# Nanobody variants against a predicted ABC-type ATPase from Brachymonas

A glutamate stood out at this site on a predicted ABC-type ATPase from Brachymonas: a charged side chain among largely nonpolar strand residues, bordered by loops and the N-terminal tail.

Target sequence: MSAPPVAVFYAGANGAGKSTMREQQQDTYPGMLHLDPDAIAREIRPQDPRSVDVLAAKETIRRFRAALVQCKNFSLETTLSGVTILHRIRETREAGYWIELHYVGLPDPECNVERVRERAERGLHSIDPDVVRRRYKDSLENLPKALPLVDIAFLYDNWARPLHPYVVYAGGAFSTLDAPLPKWIQTSMEMDASRSASA

Starting nanobody sequence: QLQLVETGGGLVKPGGSLRLSCVVSLFKVWFYPMAWVRQAPGKELEWVSDIFAVHGWIYYADSVKGRFTISTDNAKNTLYLQMSSLKPEDTAVYYCARVFGTRRDGSTYWGQGTQVTVSS

Structure prediction before any mutation:
Amino acid sequence: MSAPPVAVFYAGANGAGKSTMREQQQDTYPGMLHLDPDAIAREIRPQDPRSVDVLAAKETIRRFRAALVQCKNFSLETTLSGVTILHRIRETREAGYWIELHYVGLPDPECNVERVRERAERGLHSIDPDVVRRRYKDSLENLPKALPLVDIAFLYDNWARPLHPYVVYAGGAFSTLDAPLPKWIQTSMEMDASRSASA
Amino acid sequence: QLQLVETGGGLVKPGGSLRLSCVVSLFKVWFYPMAWVRQAPGKELEWVSDIFAVHGWIYYADSVKGRFTISTDNAKNTLYLQMSSLKPEDTAVYYCARVFGTRRDGSTYWGQGTQVTVSS
């Protein structure tokens, strides 16, 4: 009896702390292929990775498809915004993967904007604040849609305490690990309950 | 590297008790479904008990219900099986497992097992 292939999605709006979460967990599963479009852009053109964002996105999709065909363990960093990522999670599920979701959030999109701004001041890539705010909203709207597609999900808030876990979702149910829950987590749990009731 | 290490097996008379332990590396037993499975000589694997500690969900096979207790110690990252009123039919190699999914015949990471022998 062998373990299934494993996929780990590290999710959250820009500046939330996804890369730190991935680095803390990277040794859990053997042979994990890490898929990060920003890292792929730096592979393609180290001196000017922004000039190859479209190529990096296409290459990320190509590697994702290859990993599914080969049943390789992989991780993917994503904002969880837009419809395309939900299709990727569904494709991963249909390929027989055991799927973990680690979602990292902050209490307010202005927290994300500030963290992105701080990184830009240190010479890292900046992102338009309005894009960050839009992705925060879109990401949280997608979170309840992603939960039924995965085998287990963990919800973290990374503001008052670093990468603090509050909730586990598995088997169609939430369990609270700590209280009081951040408001964005409460809202996500309420949206999931409304969706289930409307069935 | 990921390891599940079972201990606590041995020879015991009918009616006796043993406590099996499984120490786990690299993931928290509190957050993931864990199980005890056993294989008697020449027999198929039997699902004995499972626990999803974070949700408080526990299952026992009918053959052990009322005699065996599964538990975890989060501080030691250890899974336990307390076995009481042991019978010769409980003679088997017992494996600790990390379970993927909700099915009791599904895929797992396995330990190496510990032998339990119930004999006069």

All structures and binding outcomes here were computed predictions, and none came from an experiment. Numbering runs sequentially along each chain, without an antibody scheme, and every mutation was in the binder.

## Step 1: Y109Q

Y109Q, in CDR3, was predicted to be severely damaging relative to the starting design. Binder Tyr109 had rested against target Ala3 and Tyr29, whereas the glutamine variant could not be placed reliably on the target. A flexible, polar amide was probably a poor substitute for the broad ring.

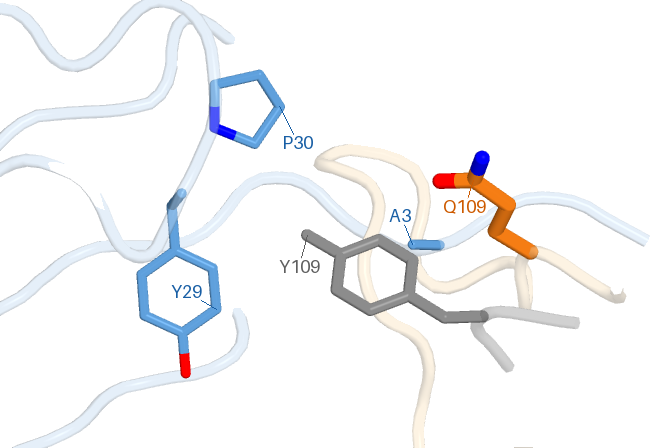
Y109Q overlaid on the earlier design's pose, with the old side chain in gray, the new one in orange and target Ala3, Tyr29 and Pro30 in blue. In every panel, a dashed line is a polar contact in that particular model; only those that persist from model to model count as bonds in the text.

## Step 2: S107I

The CDR3 mutation S107I was computed to be strongly unfavorable. Binder Ser107 had only grazed target Met1, Ser2 and Pro4, yet isoleucine left the complex without a dependable model. The larger, nonpolar side chain may have crowded the target's tail or altered the shape of CDR3.

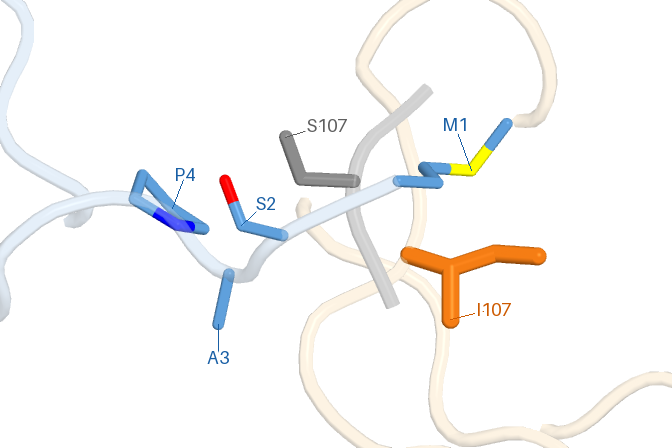
S107I overlaid on the earlier pose, beside target Met1, Ser2, Ala3 and Pro4.

## Step 3: F100W

F100W was predicted to be highly damaging. Binder Phe100, in CDR3, had nestled among target Ala3, Pro4, Val6, Tyr29 and Trp98. With tryptophan, no convincing arrangement emerged, which suggested that this hydrophobic niche could not accommodate the larger double ring.

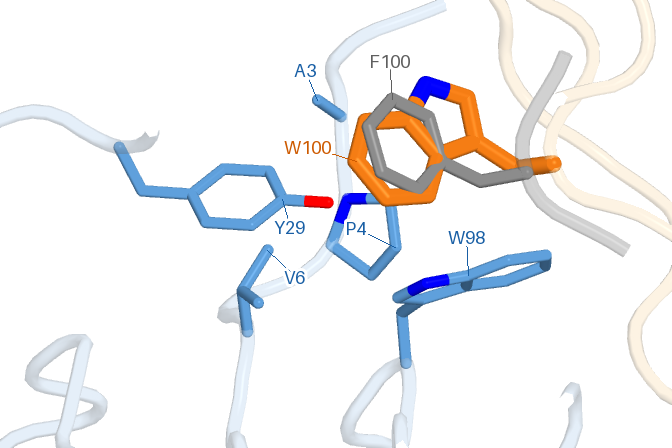
F100W among target Ala3, Pro4, Val6, Tyr29 and Trp98.

## Step 4: S107L

S107L was computed to be very unfavorable. The binder serine's light contact with the target's tail gave way to an uncertain placement of the whole nanobody. Since leucine lacks isoleucine's branch next to the backbone, their shared bulk or the loss of the hydroxyl seemed a likelier cause than branching.

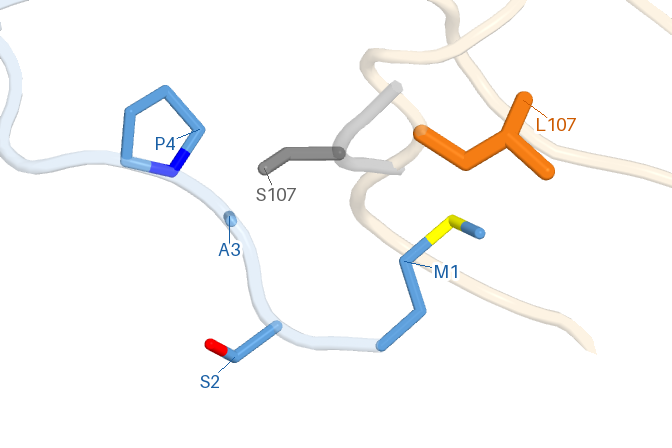
S107L superimposed on the earlier pose, near target Met1 through Pro4.

## Step 5: R98F

At the base of CDR3, R98F was predicted to be severely damaging. Binder Arg98 had formed a salt bridge with target Glu100, the site's prominent glutamate, and a hydrogen bond to target Tyr29. Phenylalanine could supply neither, which plausibly explained why the variant had no trustworthy bound model.

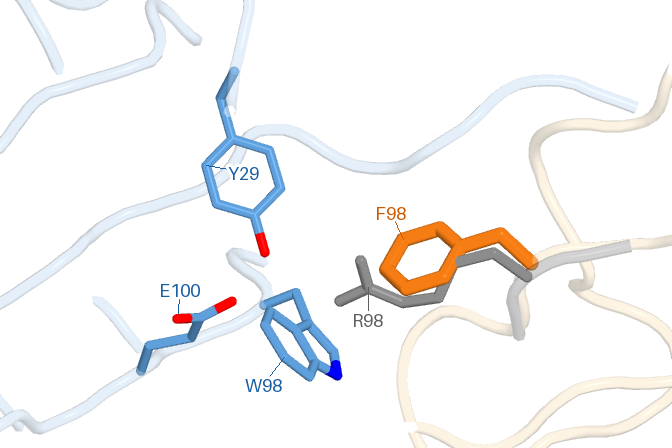
R98F laid onto the earlier pose, with target Tyr29, Trp98 and Glu100.

## Step 6: H55L

H55L, in CDR2, was predicted to be advantageous. Binder His55 had lain against target Ser175, hydrogen-bonding to it and to the backbone of target Ala170. Leucine gave up those bonds and packed against Ala170. Nonpolar contact may have suited this spot better, since hydrogen bonds often gain little over those their partners already make with water. H55L was carried forward.

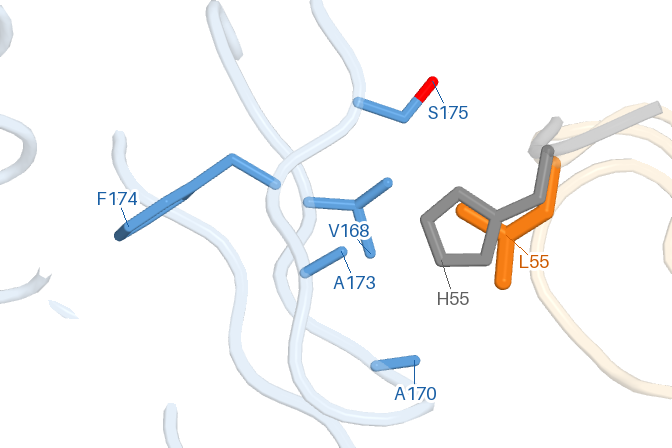
H55L beside target Val168, Ala170 and Ser175.

## Step 7: Y32W

Against the best design so far, the CDR1 mutation Y32W was computed to be strongly unfavorable. Binder Tyr32 had hydrogen-bonded to target Glu100 while packing against it, Ile152 and Phe154. The variant could not be positioned with confidence, perhaps because tryptophan lacked a donor where the tyrosine hydroxyl had met the carboxylate.

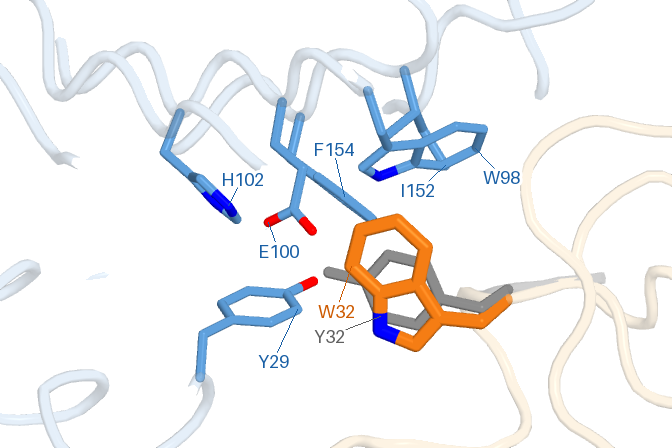
Y32W with target residues including Glu100, Ile152 and Phe154.

## Step 8: T108A

T108A, in CDR3, was computed to be favorable. Binder Thr108 had brushed target Ser2 and Ala3, and alanine made similarly faint contact with these and Met1. Elsewhere, binder Pro33 came to rest on target Trp98. The smaller side chain may have let the nanobody settle more snugly. T108A joined H55L in the best design so far.

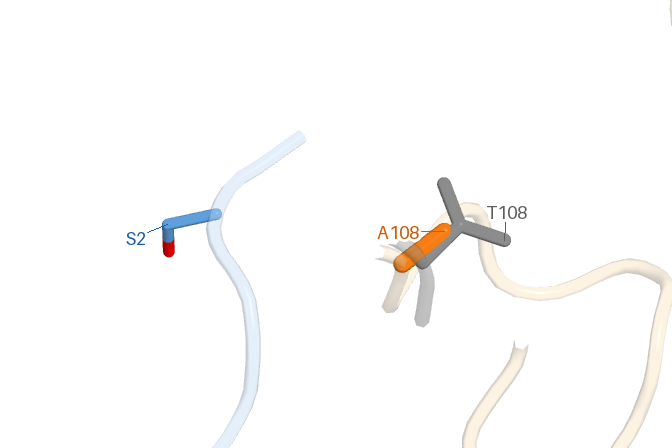
T108A near target Ser2.

## Step 9: Y109P

Y109P was predicted to be highly damaging. It removed the binder ring that had covered target Ala3 and Tyr29, and no reliable complex was obtained. Beyond that lost surface, proline may have distorted CDR3 by restricting its backbone.

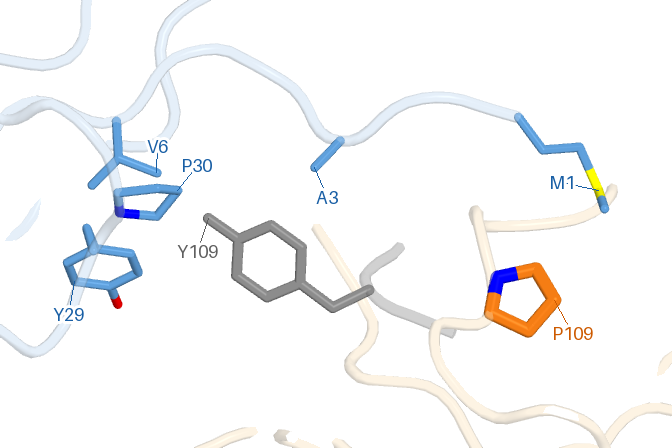
Y109P overlaid on the earlier pose, with target residues including Ala3, Tyr29 and Pro30.

## Step 10: F100M

F100M was computed to be unfavorable. In the best design so far, binder Phe100 lay against target Ala3, Pro4 and Trp98, and methionine kept only Pro4 and Trp98. Binder Gln1 and Leu2 gained backbone hydrogen bonds with target Asp27 and Thr28, respectively, and Gln1 also met target Pro30. These additions apparently did not make up for the fit of the flat ring.

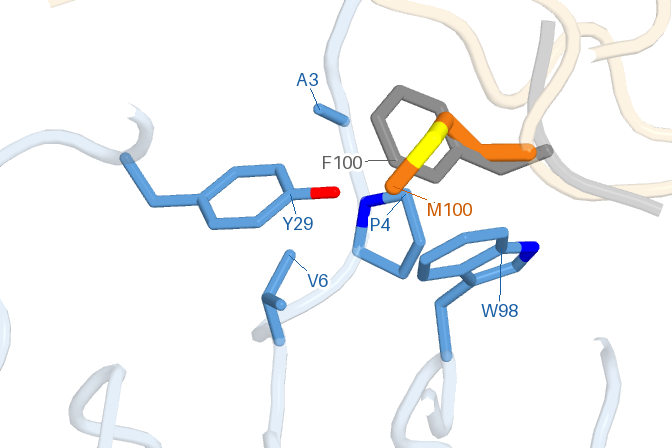
F100M among target Ala3, Pro4, Val6, Tyr29 and Trp98.

## Step 11: W30F

In CDR1, W30F was predicted to be advantageous. Both the old and the new binder ring merely skimmed target Leu177, so the contacts did not explain the gain. W30F was retained alongside H55L and T108A.

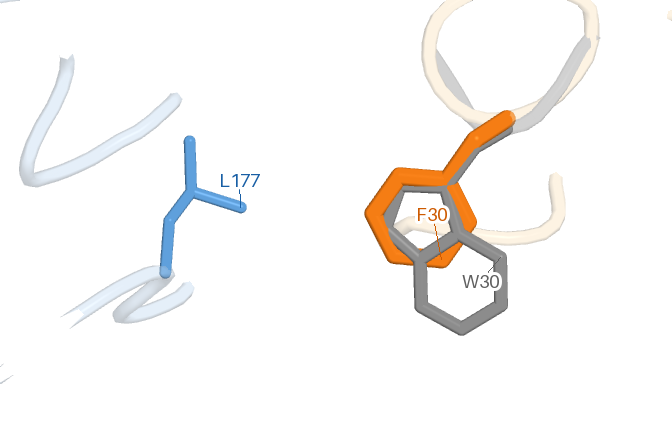
W30F next to target Leu177.

## Step 12: F100Y

F100Y was computed to be strongly unfavorable. Tyrosine preserved the packing against target Ala3, Pro4 and Trp98, and binder Leu26 gained a backbone hydrogen bond to target Thr28, but binder Tyr109 lost its packing on target Tyr29. The added hydroxyl may have sat poorly in the nonpolar niche and shifted its neighbors.

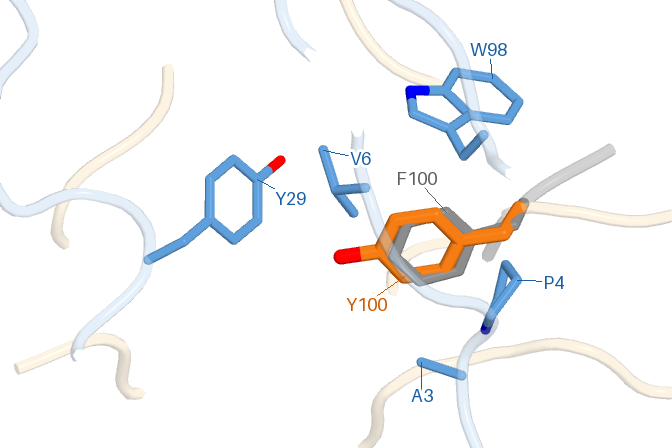
F100Y surrounded by target Ala3, Pro4, Val6, Tyr29 and Trp98.

## Step 13: F52K

The CDR2 mutation F52K was predicted to be severely damaging. Binder Phe52 had covered target Ile152 and Ala170, whereas lysine made no persistent contact with the target. This nonpolar patch presumably offered a charged amine nothing in exchange for its surrounding water.

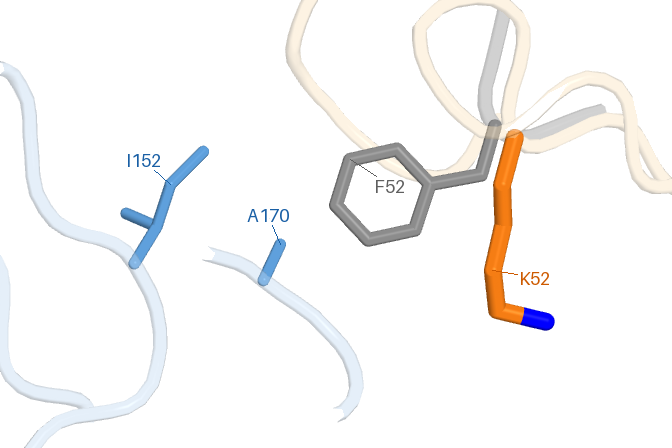
F52K with target Ile152 and Ala170.

## Step 14: Y109M

Y109M was computed to be unfavorable. Where the binder tyrosine had packed against target Ala3 and Tyr29, methionine only grazed Ala3, and binder Pro33 lost its packing on target Trp98. Methionine cost less than glutamine or proline had in earlier backgrounds, possibly because a long nonpolar chain partly imitated the ring.

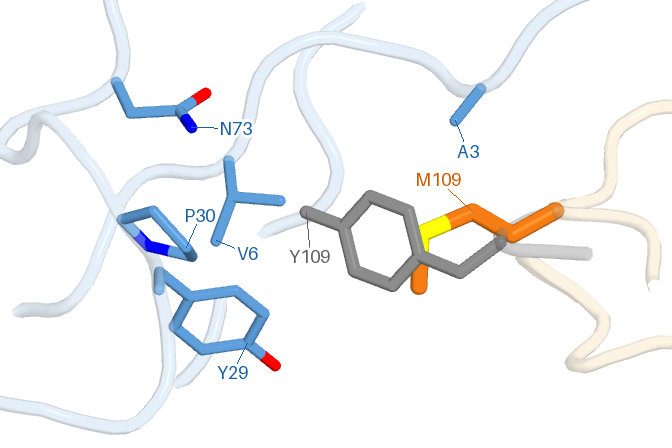
Y109M near target Ala3, Val6, Tyr29, Pro30 and Asn73.

## Step 15: V54W

V54W, in CDR2, was predicted to be highly damaging. Binder Val54 had sat against target Val168, and with tryptophan the binding geometry became uncertain. Both side chains are hydrophobic, so excess size was the likely problem.

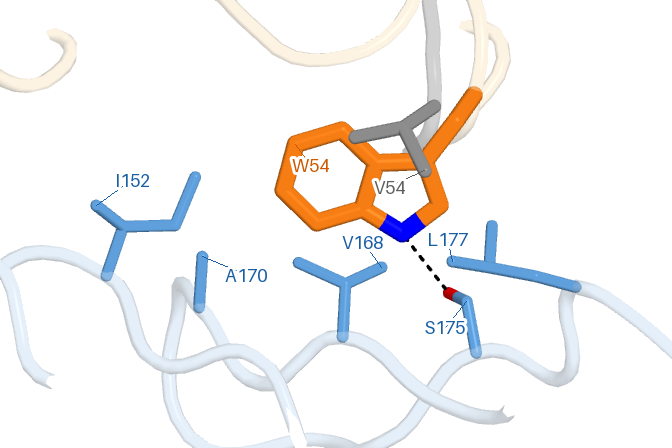
V54W with target Ile152, Val168, Ala170, Ser175 and Leu177.

## Step 16: Y32P

Y32P was computed to be very unfavorable. Binder Tyr32 had leaned on target Glu100 and hydrogen-bonded to it, while the proline variant yielded no credible placement. As with tryptophan, the missing hydroxyl was a plausible cause, and proline may also have reshaped CDR1.

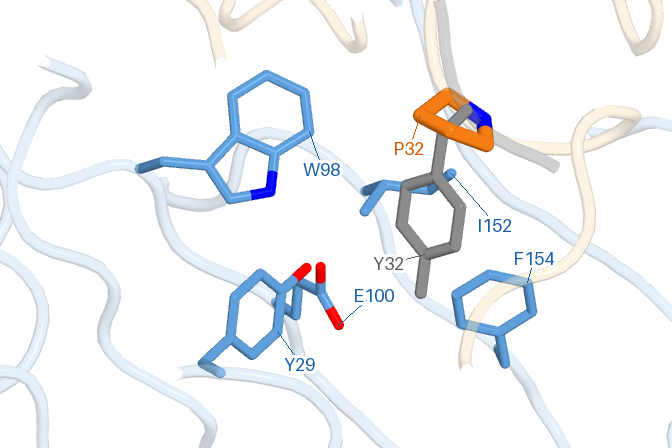
Y32P with target Tyr29, Trp98, Glu100, Ile152 and Phe154.

## Step 17: A108H

A108H was predicted to be strongly damaging. Histidine kept the binder alanine's marginal contact with target Met1, Ser2 and Ala3, leaving the drop unexplained by contacts. Alanine's advantage over both threonine and histidine suggested a preference for a small residue here.

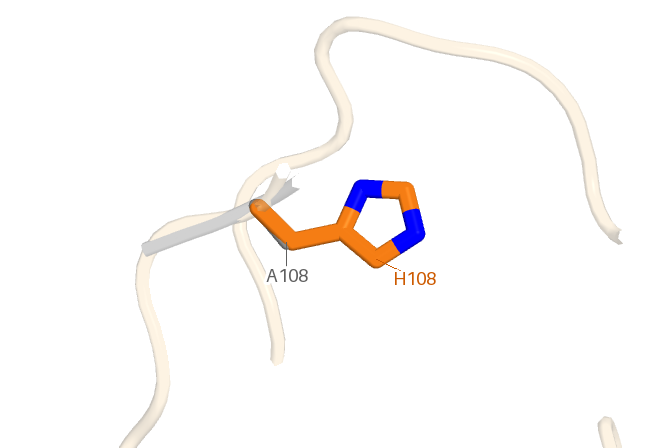
A108H, with no target residue near enough to be drawn.

## The best design and what the target wanted

The best design overall combined W30F, H55L and T108A. It was predicted to be far more favorable than the start, with a confidently modelled interface.

Final sequence: QLQLVETGGGLVKPGGSLRLSCVVSLFKVFFYPMAWVRQAPGKELEWVSDIFAVLGWIYYADSVKGRFTISTDNAKNTLYLQMSSLKPEDTAVYYCARVFGTRRDGSAYWGQGTQVTVSS

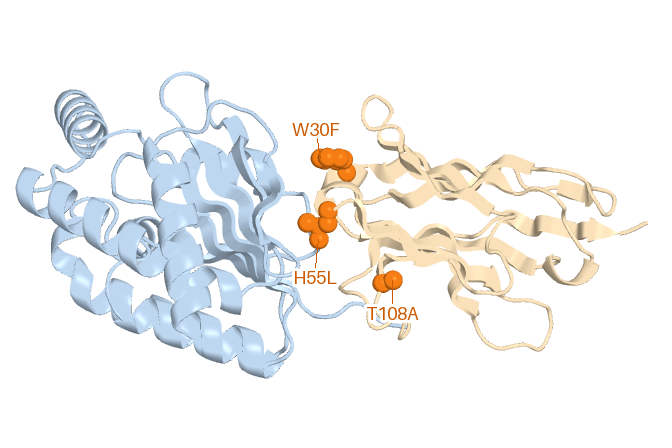
The final complex, with the target in pale blue, the binder in pale orange and the side chains that differ from the start as orange spheres.

Around target Glu100, the predictions favored specific polar partners: binder Arg98 for a salt bridge and binder Tyr32 for a hydrogen bond. Elsewhere they favored nonpolar packing of matched size. In CDR3, that meant binder Phe100 against target Ala3, Pro4 and Trp98, and binder Tyr109 against target Ala3 and Tyr29. In CDR2, it meant binder Phe52, Val54 and Leu55 across target Ile152, Val168 and Ala170. Binder Phe31 also covered target Phe154, Val168 and Leu177, but was never varied.

At the binder's lightly contacting positions, the predictions favored small residues, Ser107 and Ala108, beside the target's tail, and phenylalanine over tryptophan at position 30. They argued against tryptophan at binder positions 32, 54 and 100, proline in place of Tyr32 or Tyr109, lysine at 52 and flexible chains in place of the CDR3 rings. At binder position 100, even an added hydroxyl was best avoided.